Substitutions in a nanobody against a Bacillales NIPSNAP protein

The target is a NIPSNAP domain-containing protein from Bacillales. Its site combines beta strands, one of them open to backbone pairing, with the neighboring loop and helices.

Target sequence: MIYRRKTYRILPEKYEEFNRFFHQYLLPNQRKHGAKLVGRWVTENRDEIVAIWEYQDMRHYEEIEEKIRRDDLHSQAQQRRQELGELVIESRQDFMTATGTYHGARRGKP

The binder is a 123-residue nanobody, whose antigen-binding loops are called CDR1, CDR2 and CDR3.

Starting sequence: AVQLQASGGGFVQPGGSLRLSCAASGFTPILEMMGWFRQAPGKEREFVSAIRLWFHSTYYADSVKGRFTISRDNSKNTVYLQMNSLRAEDTATYYCAAAVIFRLGNLTRMDYWGQGTQVTVSS

Co-folded model of the target and the binder:
């Protein structure tokens, strides 16, 4: 398993708009093509968002991303983003691996 | 590590056009932005254009607005710079660059640089 961390710095007044855009356009496309969202959080001042995605390996990530880019929802998201203008002031991504096995809510299955 | 391969330079007459390509290869980290810079002999390297890889935002230096267009291949890690209405002052070595962090207020901070490709505009 590998994990992709996405980090955004945003203006707090853009948080509701960015979160709505994520749920309407980004998350559905990701889930449709098999991406697993571990969690997505915002800081208390609503100026930073972190999301963590789980993949089997880099090939699995690349296959999912290719399907996402070809999906009509991707084109719709790009069009909507242009209408909304710049929502984020900084962004970055990195890949991570687990430091061990931990118990938590993400493993709530029987 | 990320490897950047720039191509498409050459000789062209004033008013002509060229298209530069930059292909990114390698694995992690994920790139957030790619762009083009140029350096003429005896001058500092200057920003030309940049594109966000996860959102379709494009940025241009004032000196090239309306003449140059940056774009991306949706199915490949390749960006292009279409250069139209070329002038003698566009003569430079053009460098592709990439960043792992997008910063709206600082488009010149790049983490990876490719080999340059020469563009010469002369009669």
């Amino acid at each position: 398993m590998i994990y992709r961390r996405k980090t955004y710095r945003i203006l707090p007044e853009k948080y509701e708009e960015f979160n709505r855009f994520f749920h309407q356009y980004l998350l559905p496309n990701q889930r449709k093509h098999g991406a697993k969202l571990v969690g997505r959080w915002v800081t208390e001042n609503r100026d930073e968002i972190v999301a963590i995605w789980e993949y089997q390996d880099m090939r699995h990530y690349e296959e999912i991303e290719e399907k996402i880019r070809r999906d009509d929802l991707h084109s719709q998201a790009q069009q909507r983003r242009q209408e909304l203008g710049e929502l984020v002031i900084e962004s970055r991504q990195d890949f991570m691996t687990a430091t061990g096995t931990y118990h938590g809510a993400r493993r709530g299955k029987p | 590590a990320v490897q950047l391969q720039a191509s498409g330079g050459g000789f062209v007459q004033p008013g002509g056009s060229l298209r530069l390509s930059c292909a990114a290869s390698g694995f992690t980290p994920i790139l957030e932005m790619m762009g083009w810079f140029r350096q003429a002999p005896g001058k500092e390297r200057e920003f030309v254009s940049a594109i966000r890889l996860w959102f379709h935002s494009t940025y241009y230096a004032d000196s090239v607005k309306g003449r140059f267009t940056i774009s991306r291949d949706n199915s490949k890690n390749t960006v292009y710079l279409q250069m139209n209405s070329l002038r003698a002052e566009d003569t430079a070595t053009y460098y592709c660059a990439a960043a792992v962090i997008f910063r709206l207020g600082n488009l010149t901070r790049m983490d990876y640089w490719g080999q340059g490709t020469q563009v010469t505009v002369s009669s």

However reasonable they look, all the structures and binding effects here are computed, and none is measured. Residues are numbered sequentially along each chain, without an antibody numbering scheme. Each round makes a substitution in the parent sequence, meaning the best design so far, and is judged against it.

1. Suppose Val100Ser is made in the binder's CDR3: would that be an upgrade for binding? No, it is a predicted downgrade. Val100 only grazes the target's Ser91, Arg92 and Gln93. Serine is smaller and more polar, but the variant cannot be placed reliably on the target, so no contacts are available to explain the loss. Valine stays.

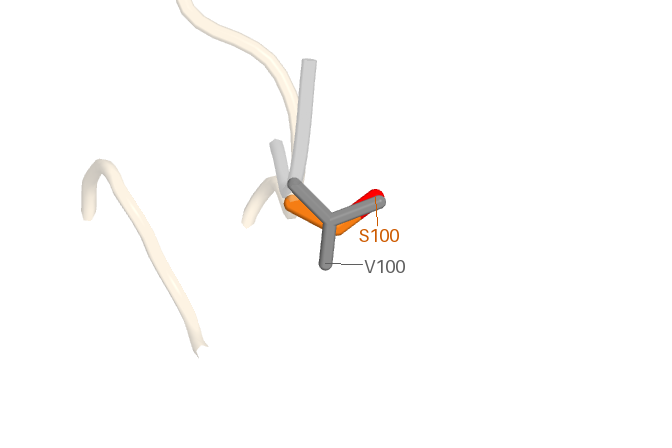
Val100Ser is shown with the old side chain in gray and the new in orange, with no target residue (blue in close-ups) near enough to draw. Here and below, any dashes link polar atoms that lie close in one sampled model; the text counts only contacts that most of the models share.

2. Does predicted binding rise after Phe102His, also in CDR3? No, it falls. Phe102 pairs its backbone with that of the target's Ser91 and rests against Ile89 and Glu90 on the same strand. Histidine offers a smaller, more polar ring, which may suit that surface less well, although the variant's pose is too uncertain to confirm this. The parent sequence is unchanged.

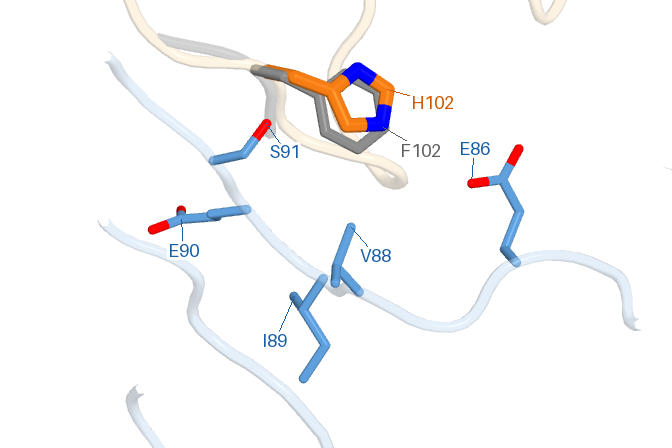
Phe102His is shown beside target residues Glu86, Val88, Ile89, Glu90 and Ser91.

3. Which tag fits the Phe102Asn variant: better, worse or tie? Worse, by prediction. A short polar amide replaces the ring that lies along the target's Ile89 and Glu90. No dependable arrangement of the complex emerges, so the loss of nonpolar packing is only a plausible cause. Phenylalanine is retained.

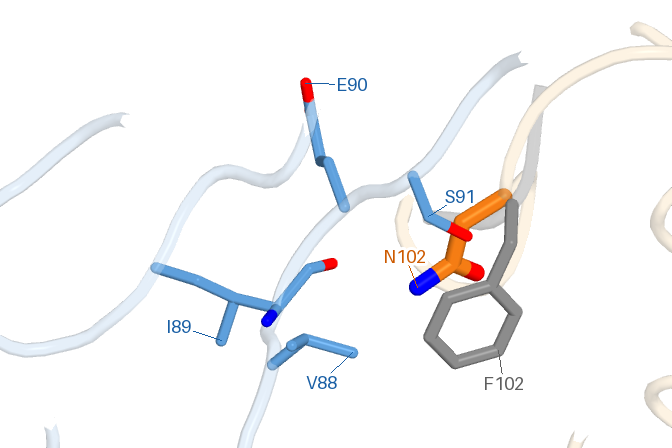
Phe102Asn is laid onto the parent's pose, near target residues Val88, Ile89, Glu90 and Ser91.

4. Given Val100Arg, would the binder hold the target more firmly? Yes, far more firmly, as modelled. Where valine hardly reaches the target, the long arginine side chain forms a salt bridge with its Asp94, despite approaching its positively charged Arg92. Elsewhere, binder Phe27 settles against target Met58 and Phe95, and binder Phe55 against target Phe21. Reach and positive charge, which valine and serine both lack, probably help seat the wider interface. Arg100 enters the parent sequence.

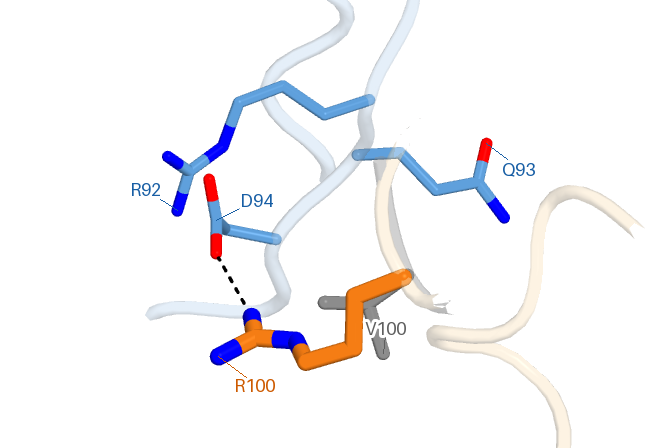
Val100Arg is shown with target residues Arg92, Gln93 and Asp94.

5. With Arg100 in place, does Phe102His tend to improve or spoil binding? It is predicted to spoil it badly. Histidine preserves the backbone hydrogen bond with target Ser91 but gives up phenylalanine's packing against target Glu90. A new hydrogen bond from binder His56 to target Gln78 does not make up the difference. This suggests that backbone pairing alone is too little at this position, and Phe102 stays.

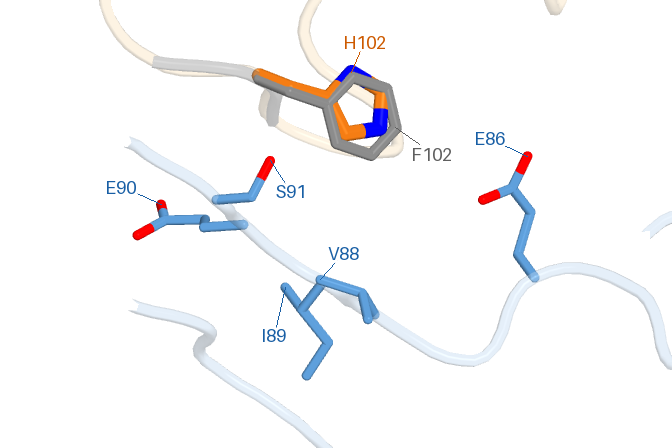
Phe102His appears with target Glu86 and the stretch from Val88 to Ser91.

6. Suppose Leu53Asp is introduced in CDR2: is that an upgrade? No, it is a large predicted downgrade. Leu53 has no lasting contact with the target, whereas aspartate hydrogen-bonds to its Gln93, and binder Phe55 gains packing against target His74. However, binder Pro29 loses its backbone hydrogen bond to that same Gln93, and binder Phe27 comes away from target Met58 and Phe95. The new bond seems to come at the cost of more valuable CDR1 contacts. Leucine is kept.

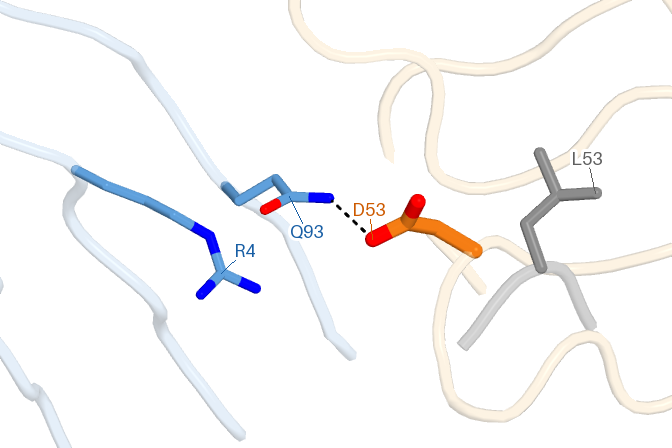
Leu53Asp is shown with target residues Arg4 and Gln93.

7. Does binding rise after Trp54Asn in CDR2? No, it is expected to stay flat. In this parent, tryptophan merely brushes the target's Glu65, Arg69, His74 and Gln78, and asparagine makes similarly faint contact with its Lys6 and Gln93. Neither side chain appears to contribute much, which would explain why so large a ring is dispensable. The parent sequence keeps Trp54.

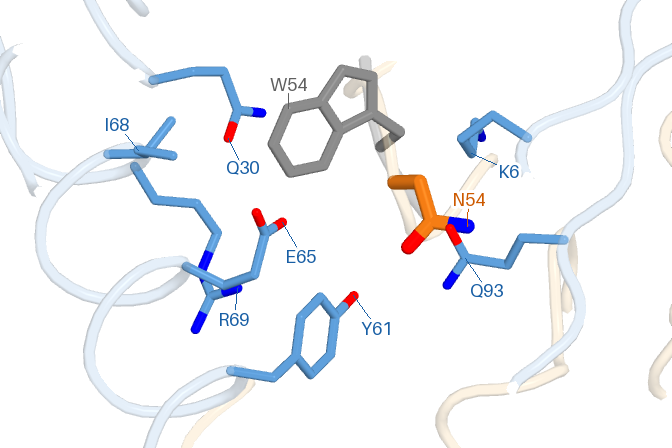
Trp54Asn is shown among target residues including Lys6, Glu65, Arg69 and Gln93.

8. Is the CDR2 variant Arg52Tyr better, worse or a tie? Better, according to the prediction. Arg52 forms a salt bridge with target Glu86 and a hydrogen bond to target Ser91, but it also sits near the target's Arg81. Tyrosine keeps the bond to Ser91 and sheds both charge interactions. Relief from repulsion may be worth more here than the salt bridge. Tyr52 is carried forward.

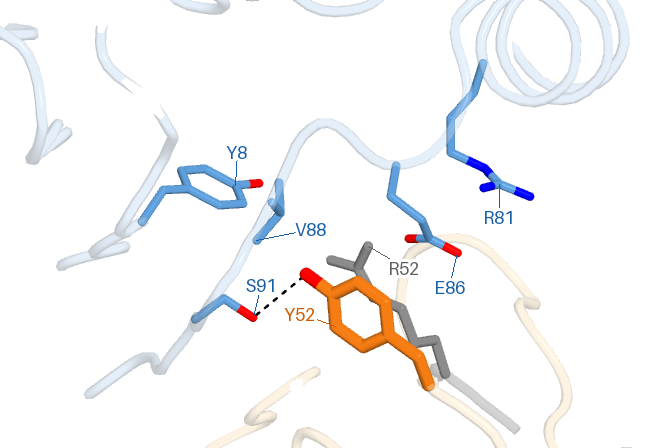
Arg52Tyr is shown with target residues Tyr8, Arg81, Glu86, Val88 and Ser91.

9. Would Phe102Lys give the binder a firmer hold? No, the modelled hold is far weaker. The backbone bond to target Ser91 survives, and lysine adds a salt bridge with target Glu86, but its charge lands close to target Arg81. Binder Tyr52 loses its bond to Ser91 and binder Trp54 leaves target Gln93, while binder Phe55 picks up target His74 and Gln78. A flexible, charged chain appears to unsettle a region that accommodates the nonpolar ring. Phe102 remains.

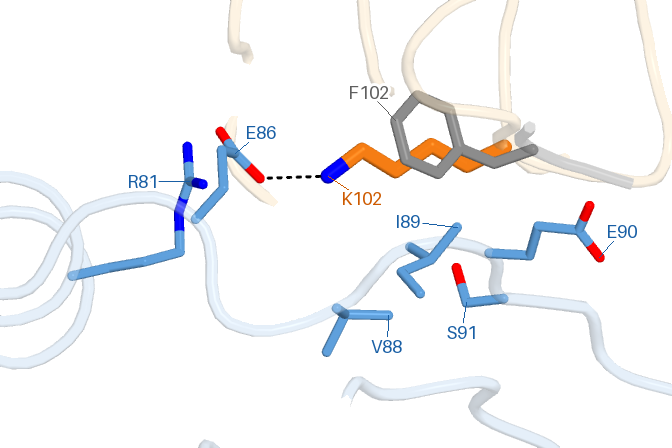
Phe102Lys is shown with target Arg81, Glu86 and Val88 through Ser91.

10. Suppose Glu32Trp goes into CDR1: would binding get an upgrade? No, a steep downgrade is predicted. Glu32 makes a salt bridge with the target's Lys6, hydrogen-bonds to its Ser91, and lies against Ser91 and Arg92. Tryptophan removes the charge and adds considerable bulk. Either could be responsible, and the variant yields no trustworthy structure to tell them apart. Glutamate stays.

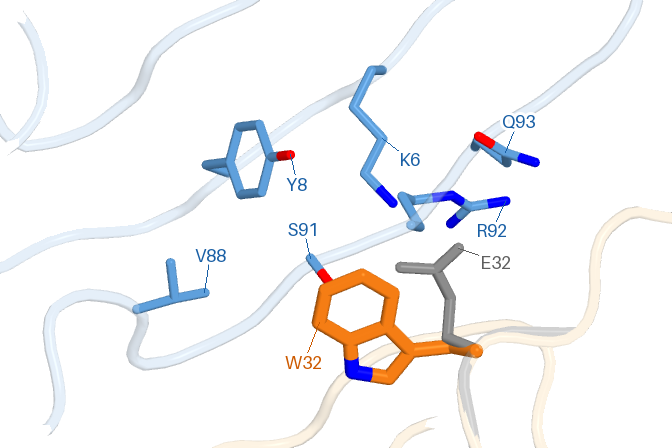
Glu32Trp is laid onto the parent's pose, among target residues including Lys6, Ser91 and Arg92.

11. Does computed binding rise after Tyr59Phe in CDR2? No, it stays about level. Without its hydroxyl, the ring loses its hydrogen bond to target Glu86 and only skims that residue. Binder Ser57 now bonds to Glu86, which may compensate. In the binder's framework, Asn74 gains packing against target Arg69 and Arg72 is no longer near that like charge, while binder Trp54 loses its packing with target Gln93. With no net gain, Tyr59 is kept.

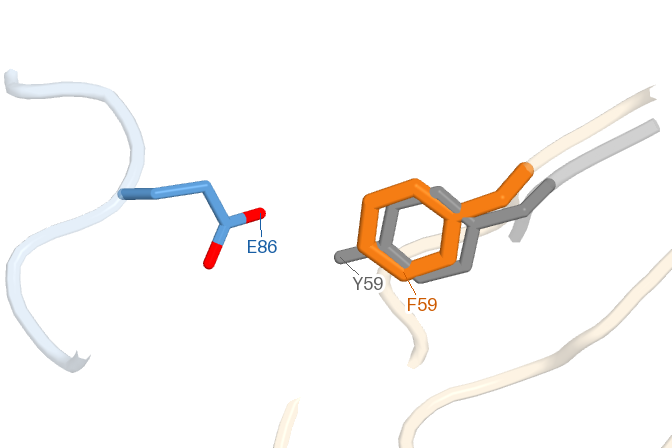
Tyr59Phe is shown beside target residue Glu86.

12. How should Tyr52Asn be tagged: better, worse or tie? It is a predicted tie. Tyrosine's hydrogen bond to target Ser91 fades to a slight touch, and binder Ser57 loses its bond to target Arg81, but binder Phe55 gains packing with target Phe18 and Val88. Since such different neutral residues do about equally well, tyrosine's advantage over arginine probably owes more to removing the charge than to adding a ring. Tyr52 stays in the parent sequence.

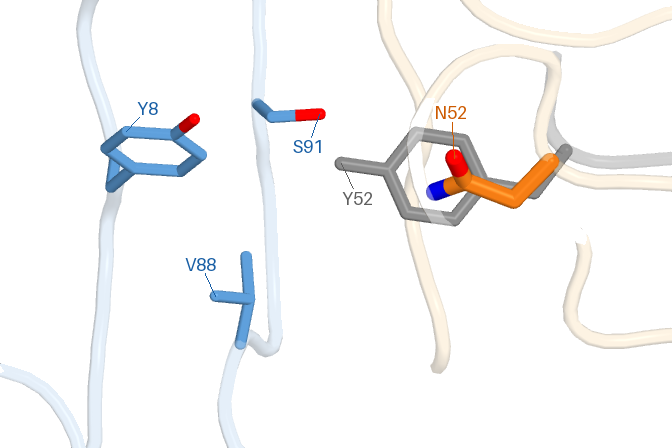
Tyr52Asn is shown with target residues Tyr8, Val88 and Ser91.

13. If the binder carried Trp54Glu, would it hold on more firmly? Yes, it is predicted to. In the current parent, Trp54 leans on the target's Lys6 and Gln93. Glutamate instead forms a salt bridge with Lys6, and both hydrogen-bonds to and rests against target Tyr8. Binder Tyr52 also gains packing with target Val88 and Ser91, as does binder Phe55 with target Phe18. Neutral asparagine brings no benefit in round 7, so the negative charge is the likely advantage, though the parents differ. Glu54 joins the parent sequence.

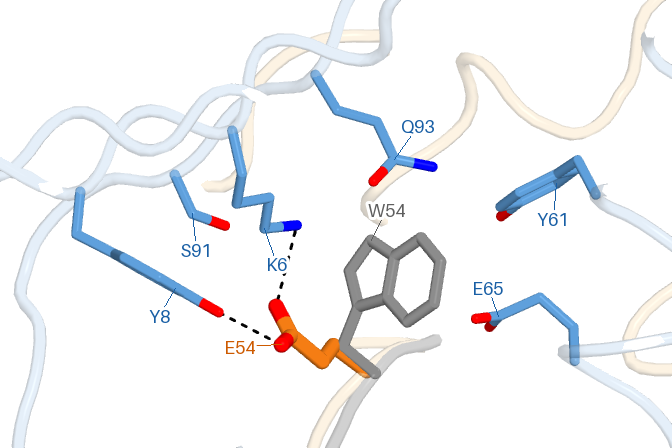
Trp54Glu is shown among target residues including Lys6, Tyr8 and Gln93.

14. Does the Glu32Asp substitution tend to improve or spoil binding? In the prediction, it spoils it. Aspartate keeps the salt bridge to target Lys6 and the hydrogen bond to target Ser91, and adds a bond to the backbone of target Arg92. But glutamate's packing against Ser91 and Arg92 disappears, as does that of binder Phe102 against target Ile89. Glutamate's extra methylene group apparently provides a fit that charge alone cannot. Glu32 is retained.

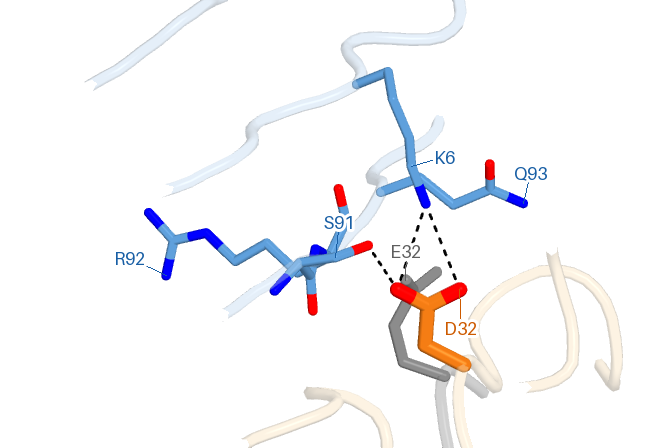
Glu32Asp is shown with target residues Lys6, Ser91, Arg92 and Gln93.

15. Suppose Phe102His is made alongside Tyr52 and Glu54: is it an upgrade in this setting? No, it is a computed downgrade. Phenylalanine here lies across the target's Val88, Ile89 and Glu90, whereas histidine retains only the backbone bond with Ser91. The more polar ring again seems a poorer partner for this largely nonpolar patch, and the parent sequence stands.

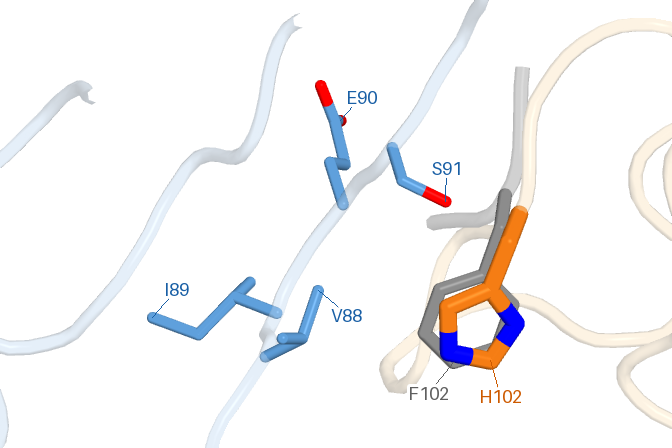
Phe102His is shown against target residues Val88, Ile89, Glu90 and Ser91.

16. Does binding rise after Arg103Ser in CDR3? No, it is predicted to stay flat. Arg103 rests against target Glu90, without the salt bridge it makes in the starting design, and serine manages to pack there too. Binder Phe55 loses contact with target Tyr8 and binder Phe102 with target Val88, while binder Arg100 is no longer close to the like charge of target Arg92. These changes may roughly cancel. Arginine stays.

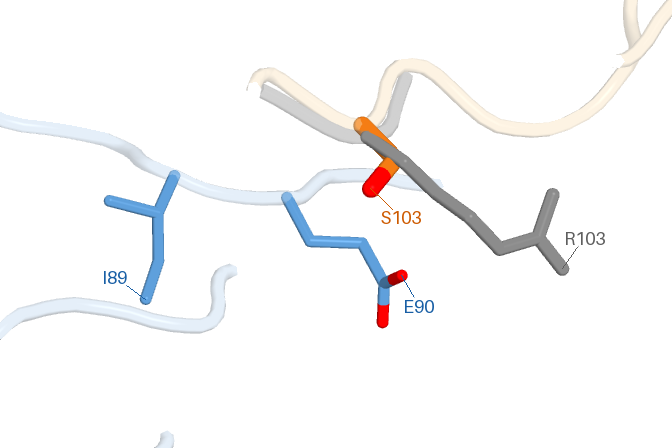
Arg103Ser is shown with target residues Ile89 and Glu90.

17. Does Arg103Asn rate as better, worse or a tie? A tie, as modelled. Asparagine trades arginine's packing against target Glu90 for a hydrogen bond to it. Binder Ile101 gains packing with Glu90, and binder Phe102 loses contact with target Val88. Together with the serine result, this suggests that position 103 needs neither length nor positive charge. The substitution is not carried forward.

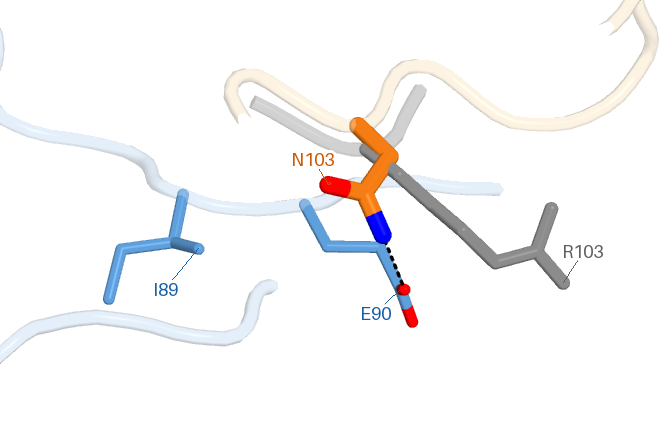
Arg103Asn is shown with target residues Ile89 and Glu90.

The best design overall is the variant from round 13, which combines Arg52Tyr, Trp54Glu and Val100Arg. It is predicted to bind far better than the start, and its interface is modelled with confidence.

Final sequence: AVQLQASGGGFVQPGGSLRLSCAASGFTPILEMMGWFRQAPGKEREFVSAIYLEFHSTYYADSVKGRFTISRDNSKNTVYLQMNSLRAEDTATYYCAAARIFRLGNLTRMDYWGQGTQVTVSS

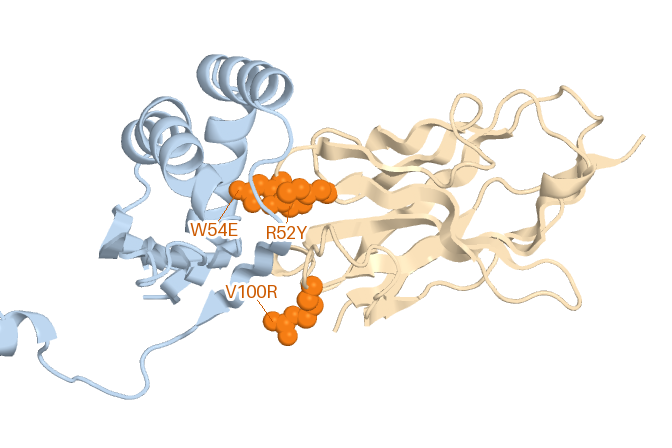
The whole final complex is shown with the target in pale blue, the binder in pale orange, and the substituted side chains Tyr52, Glu54 and Arg100 as orange spheres.

The predictions favor a binder whose CDR3 pairs backbone to backbone with the target's strand, Phe102 with target Ser91 and Leu104 with target Ile89. Position 102 appears to need a nonpolar ring, since phenylalanine outranks histidine, asparagine and lysine. Around this pairing, the favored charges complement the target: arginine at 100 reaches its Asp94, and glutamates at 32 and 54 meet its Lys6. Position 52, near target Arg81, does best uncharged. Nonpolar contacts complete the modelled interface, with binder Phe27 and Pro29 against target Met58 and Phe95, and binder Phe55 among target Tyr8, Phe18, Phe21 and Leu26, although these binder positions are not themselves varied. Positions 59 and 103 tolerate the replacements tried.

The predictions disfavor serine at 100, a shorter acid or a bulky ring at 32, aspartate at 53, and positive charge close to target Arg81, even when it also pairs with target Glu86. At this site, a new hydrogen bond or salt bridge is expected to help only when it outweighs the contacts it displaces.